Q: What is the target, and what are the starting sequences?

A: The target is a DUF4136 domain-containing protein from an unclassified Wenzhouxiangella, possibly just one domain of it. The design is a 68-residue minibinder.

Target: MYRCLAVILIATLTACGGTQVRPYGEHYSPTLPGEVEVFYSFPHEEHNKIGAVDVKRYKPGFSKPTVYDAVEKLQEAGAELGAHAVVVVDSQNIDDRVIRVTAEAIRWPD

Starting binder: LLEYLLRRYQGASGPRRAALRRAIRRVLRLARRRGQISQEQFQRPAHALGYDTDVRRAVREVIRALAQ

In silico complex, binder last:
Amino acid sequence: MYRCLAVILIATLTACGGTQVRPYGEHYSPTLPGEVEVFYSFPHEEHNKIGAVDVKRYKPGFSKPTVYDAVEKLQEAGAELGAHAVVVVDSQNIDDRVIRVTAEAIRWPD
Amino acid sequence: LLEYLLRRYQGASGPRRAALRRAIRRVLRLARRRGQISQEQFQRPAHALGYDTDVRRAVREVIRALAQ
């Protein structure tokens, strides 16, 4: 009861908001969002998939958001997982002002 | 430094090419962290390295930007 409650609370904090990250296994120290590379198809260079990222981007105004409007959120979410890069795997406008983007977080081998 | 690494990268293969890619990435990340290049100036050579396509052109764009 004691330790289990602490773990549950930590897990719920990571699920807040429209951004979700799901590590596949090993946890990595966070990287810097501004240094996270963004790919729109998997790179040819050898890489390790370390988790999944799901973000929603709200864009005010009259034009629908695109994947490019979500790039900053993708970088932030990827950095939280410790990613060197994120690879966009799907995107969909939920409505005229919101786009949902899913991506794979990856790291380059050392 | 970046120009030297690019020249060595163009003639490299196998593990040496991989090591040079990592070195070029480290220099690009440092330049980005220091605010010397924009997000787009960072992403273009990163894409080129990831696909191993047009690396010379993309990295030379950064070299020109740093020379300003």

Q: Where is the site?

A: It centres on target residues G34 to E45, running from a helix through a short strand into a loop, with Q75 and W108 alongside. The binder faces it with its second and third helices. All structures and changes in binding here are computed, and none is confirmed by measurement. Each variant is compared with the working design, the best so far.

Q: If the binder had the substitution A46E, would binding suffer?

A: Yes, it is predicted to suffer badly. A46, in the third helix, rests against target E37, and with glutamate there no reliable complex emerges. A larger, negative side chain probably both crowds and repels E37.

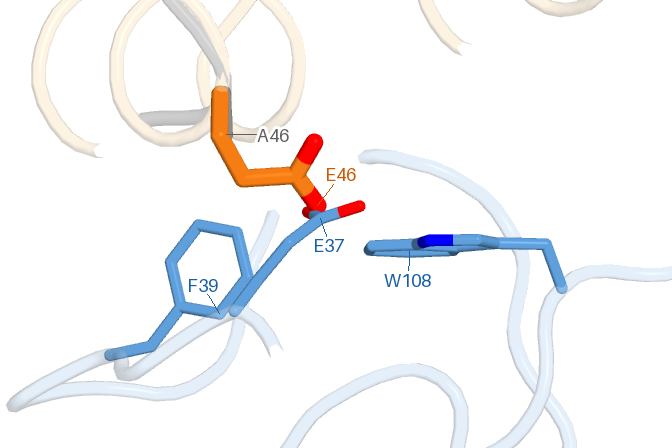
A46E overlaid on the earlier pose near target E37, F39 and W108, with the old side chain gray, the new one orange and target residues blue. Here and below, any dashes link polar atoms that lie close in one sampled model; a bond that most other predictions lack is treated as absent in the text.

Q: Would L30E make the binder bind any differently?

A: Yes, far more weakly in the prediction, with no dependable pose. L30, in the second helix, makes no lasting target contact, so the interface does not explain this. The leucine may support the binder's own fold.

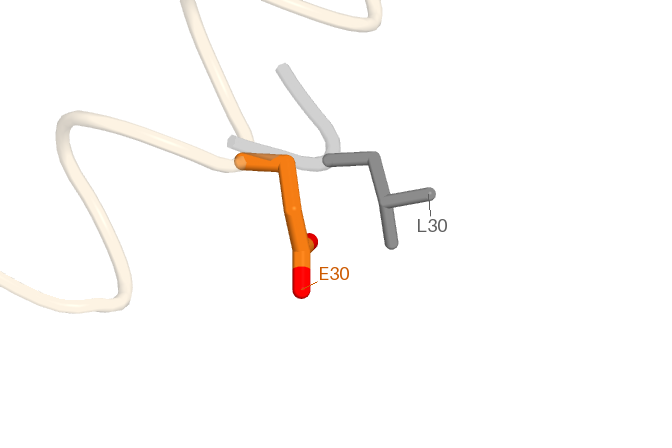
L30E, with no target residue near enough to show.

Q: Does H47Q improve or worsen binding?

A: It improves predicted binding greatly. Both residues at this third-helix position hydrogen-bond to the backbone of target V38 and lie against F39, so the contacts alone do not explain the gain. A flexible amide may meet that backbone at a better angle than a ring can. H47Q enters the working design.

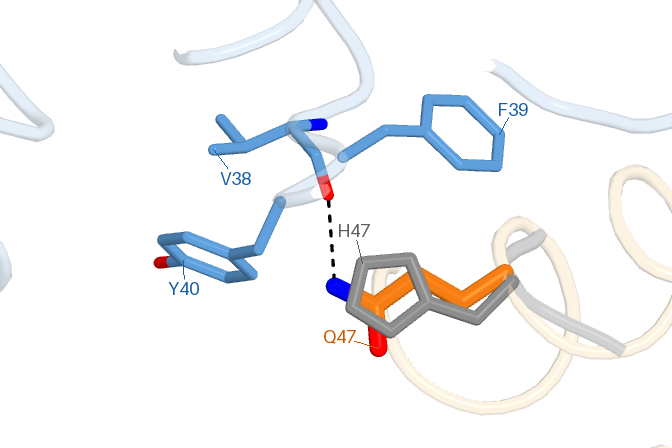
H47Q beside target V38, F39 and Y40.

Q: Take Q47E. Does binding drop?

A: Yes, it is expected to drop steeply, and the binder's placement becomes uncertain. Glutamate has nearly glutamine's shape but, unlike glutamine or histidine, cannot donate a hydrogen bond. It probably forfeits the link to target V38 while bringing negative charge to an acidic surface. Q47 stays.

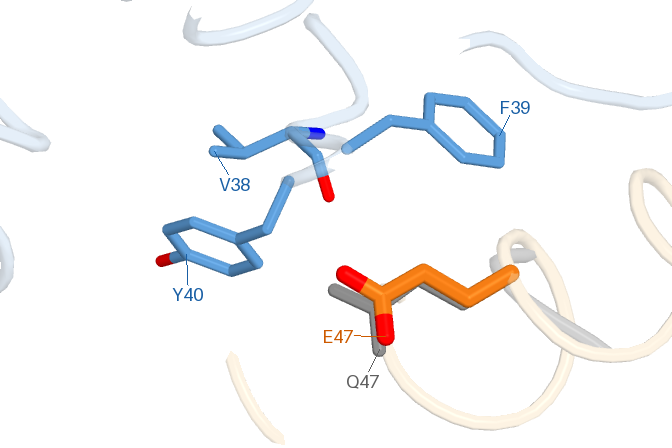
Q47E overlaid on the earlier pose near target V38, F39 and Y40.

Q: Would binding suffer with P45A?

A: No, it is predicted to hold steady. Neither proline nor alanine at this third-helix position keeps a target contact. Alanine generally suits helices better, but no benefit shows here, and P45 remains.

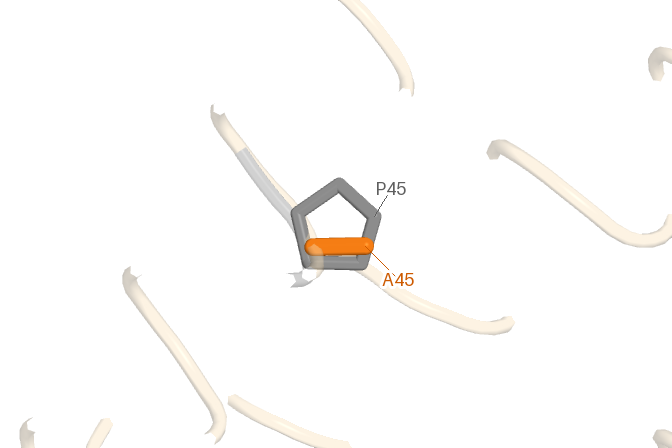
P45A, with no target residue within drawing range.

Q: Would Q39N change how the binder binds?

A: Essentially not, according to the prediction. Binder Q39, in the third helix, hydrogen-bonds to target Q75, and the shorter asparagine does too. Either amide seems to reach, and the working design keeps Q39.

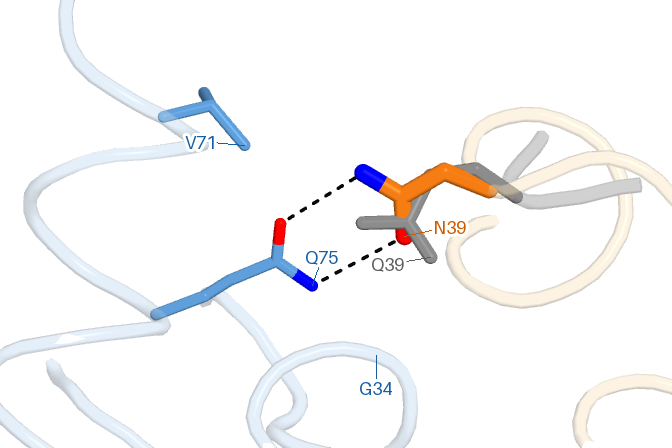
Q39N near target G34, V71 and Q75.

Q: Is R33K better or worse for binding?

A: Much worse, as modelled. R33, in the second helix, touches target L32 and E35 and forms a salt bridge with E35. Lysine keeps the charge but yields no trustworthy complex, suggesting that arginine's reach or its broad hydrogen-bonding tip matters.

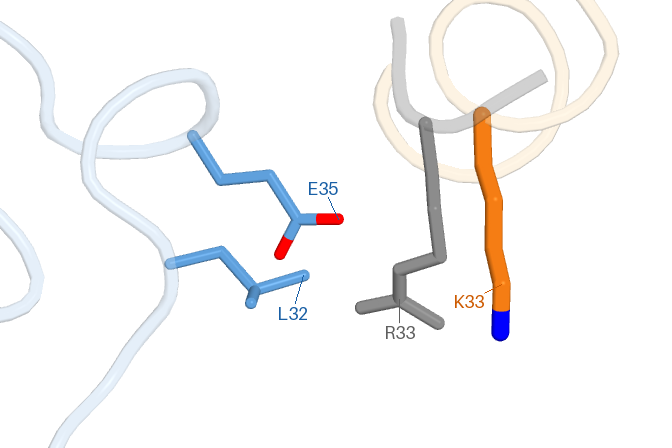
R33K beside target L32 and E35.

Q: Consider A46R. Does binding fall?

A: Yes, predicted binding falls sharply, with no convincing pose. Arginine could in principle pair with target E37, which the alanine touches. Since both charges fare badly here, lack of room is the likeliest shared cause.

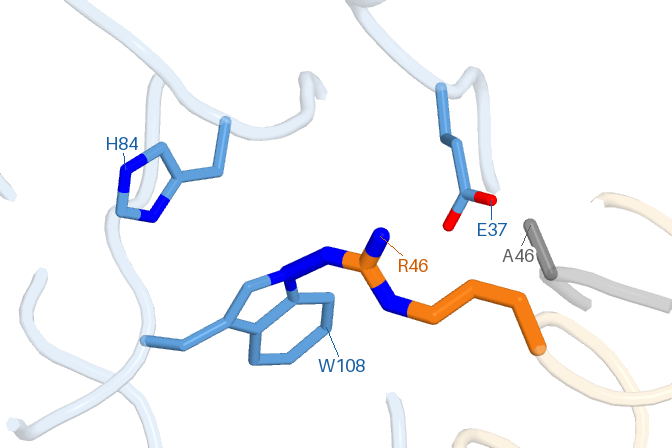
A46R near target E37, H84 and W108.

Q: If R25Y were made, would binding suffer?

A: Yes, heavily, by the prediction. From the second helix, R25 forms salt bridges with target E37 and E45 and lies against E37 and W108. The tyrosine variant has no well-defined docking. Its ring might suit tryptophan, but it cannot offset two negative charges.

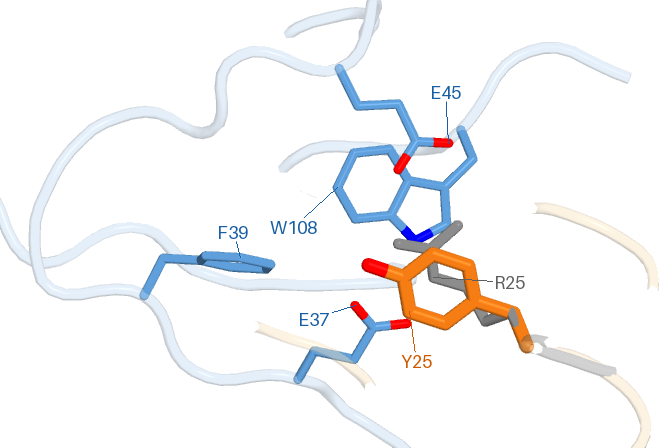
R25Y overlaid on the earlier pose near target E37, F39, E45 and W108.

Q: Would Q43E bind any differently from the working design?

A: Yes, it is expected to bind far more weakly. Q43, in the third helix, hydrogen-bonds to the backbone of target V36 and V38 and touches E37 and V38. Glutamate leaves the pose unresolved, plausibly because it loses the amide's donor group and sets a like charge beside E37.

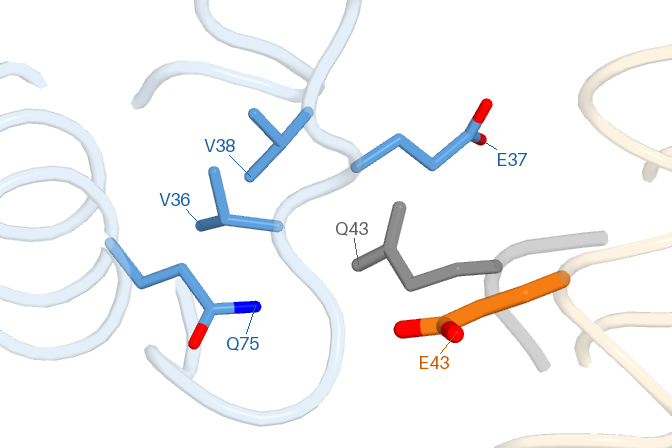
Q43E near target V36, E37, V38 and Q75.

Q: Can you tell me whether G50D helps or hurts?

A: It hurts predicted binding considerably. G50, in the third helix, makes backbone-to-backbone hydrogen bonds with target H44 and E45. With aspartate the binder adopts a different pose, in which D50 bonds to target H84 instead. The original close approach probably leaves no space for a side chain.

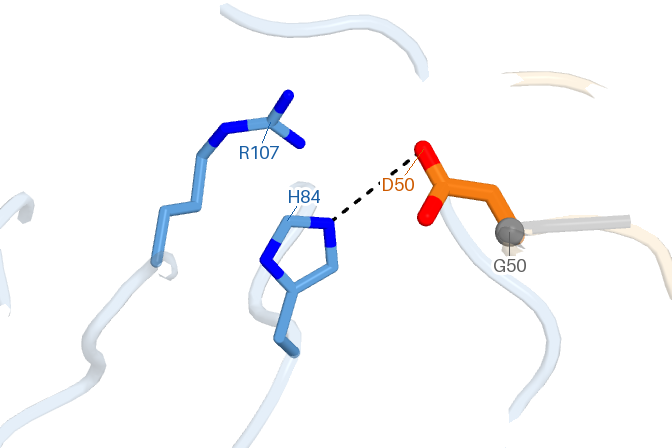
G50D near target H84 and R107, with the old binder overlaid on the new pose.

Q: Judge Y51N. Does binding drop?

A: Yes, the computed drop is large. Y51, in the third helix, nestles against target F39 and P43 and hydrogen-bonds to both the side chain and backbone of S41. Asparagine retains only the bond from its own backbone to target H44. It seems too small to replace the ring and its hydroxyl.

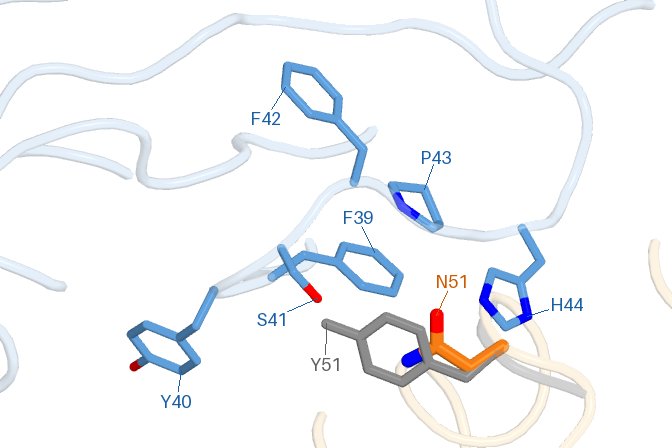
Y51N beside target F39, S41, P43 and H44.

Q: Would binding suffer with R25H?

A: Yes, the predicted loss is severe, and no reliable pose remains. Histidine is shorter than arginine and mostly uncharged, so it is unlikely to bridge target E37 and E45. As with tyrosine, a ring appears to be a poor substitute for a long cation.

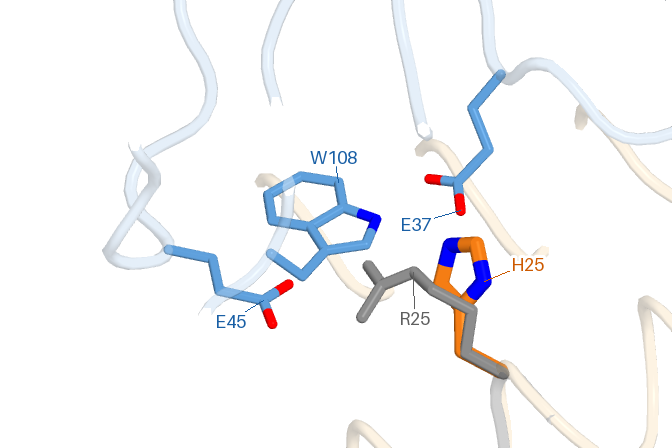
R25H overlaid on the earlier pose near target E37, E45 and W108.

Q: Would R33A alter binding?

A: Yes, it is modelled as far weaker, without a settled pose. Alanine removes both the charge that pairs with target E35 and the length that reaches target L32. Together with the lysine result, this suggests a need for arginine itself.

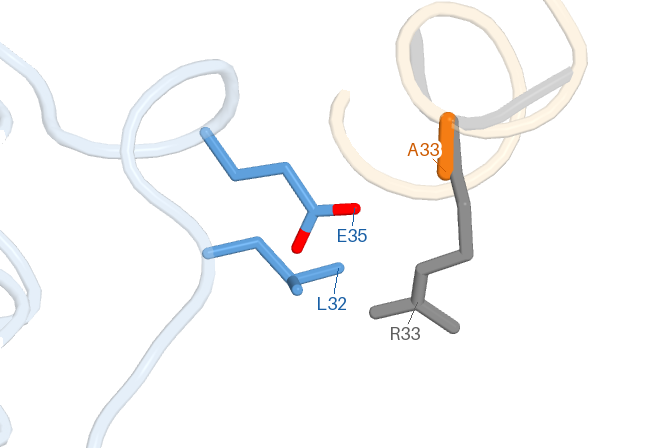
R33A overlaid on the earlier pose near target L32 and E35.

Q: Does R32L improve or worsen binding?

A: It improves predicted binding. Binder R32, in the second helix, hydrogen-bonds to the backbone of target G34, whereas leucine sits against E35. Elsewhere, binder R33 loses touch with target L32, and Q43 no longer presses on V38, though it keeps its hydrogen bonds. Nonpolar contact with the carbon chain of E35 may outweigh these losses. R32L joins H47Q in the working design.

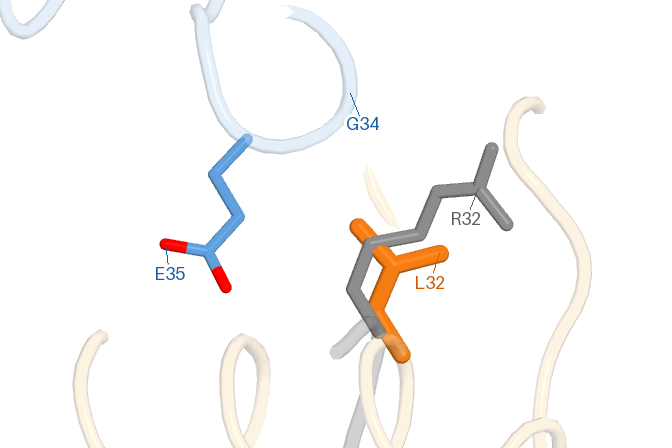
R32L beside target G34 and E35.

Q: Now take L32Q in the binder. Does binding fall?

A: Yes, it is predicted to fall a long way. Glutamine only grazes target E35. Binder R29 gains a hydrogen bond to the E35 backbone but loses its salt bridge with E37, while R25 loses its close fit against E37 and Q39 its bond to Q75. Leucine's snug contact may help seat the neighbouring residues, and it stays.

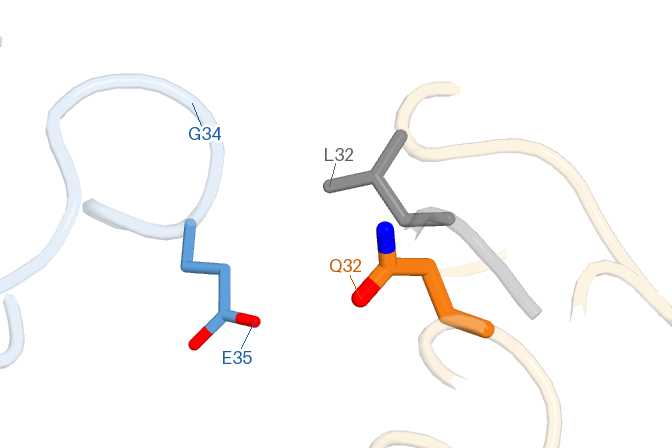
L32Q beside target G34 and E35.

Q: If L49A were made, would binding suffer?

A: Yes, greatly in the prediction, with the pose left in doubt. L49, in the third helix, only brushes target E45, too little to explain the result. It may instead brace the binder's helices against each other.

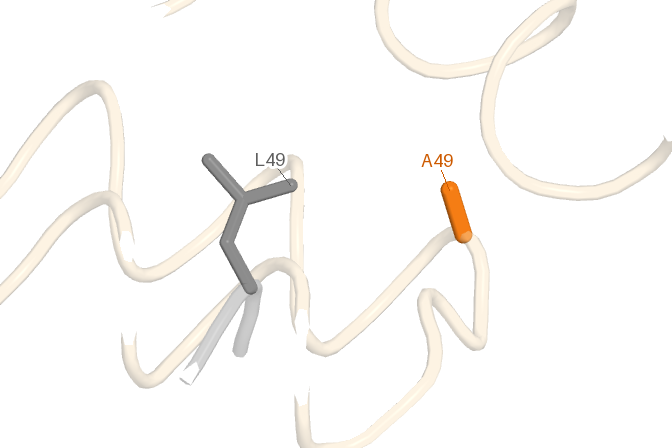
L49A overlaid on the earlier pose, with no target residue near enough to show.

Q: Would G50T bind any differently?

A: Yes, far more weakly, as computed, and no credible complex forms. Threonine is neutral yet fares badly like aspartate, so bulk probably blocks the backbone's approach to target H44 and E45.

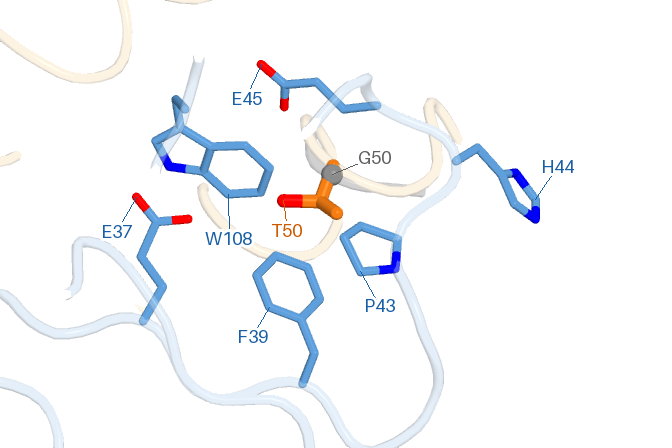
G50T overlaid on the earlier pose near target P43, H44 and E45.

Q: Which design comes out best overall?

A: The one carrying H47Q and R32L. It is predicted to bind far better than the start, with a confidently modelled interface.

Final binder: LLEYLLRRYQGASGPRRAALRRAIRRVLRLALRRGQISQEQFQRPAQALGYDTDVRRAVREVIRALAQ

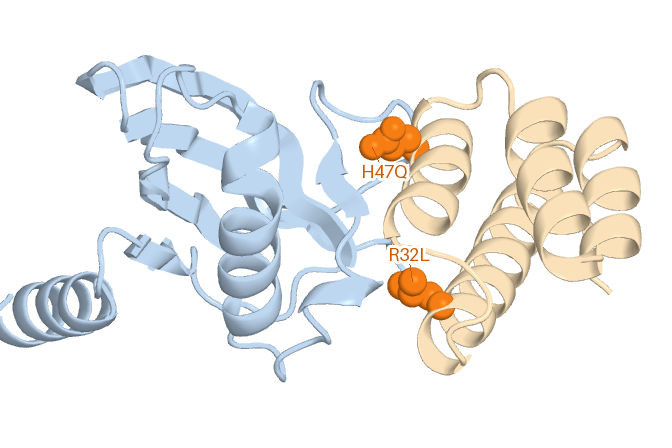
The final complex, with the target pale blue, the binder pale orange and the side chains changed from the start as orange spheres.

Q: What does this target want from a binder?

A: The predictions favor arginines facing its glutamates: binder R25 between target E37 and E45, and R33 at E35. Binder R21 and R29 add salt bridges and F42 lies against E35 and E37, though none of these three is varied. Leucine is favored at binder position 32, against target E35.

Along the target's V36 to V38 backbone, the predictions favor glutamines at binder positions 43 and 47. Binder A46 and G50 should stay small, and Y51 should keep its ring against target F39 and P43. Either amide serves at binder position 39, and position 45 tolerates alanine.

They disfavor acidic side chains facing this site, bulk at binder positions 46 and 50, and replacing R25 or R33, even with lysine in the latter case. They also favor keeping binder L30 and L49, although these leucines make little or no contact with the target.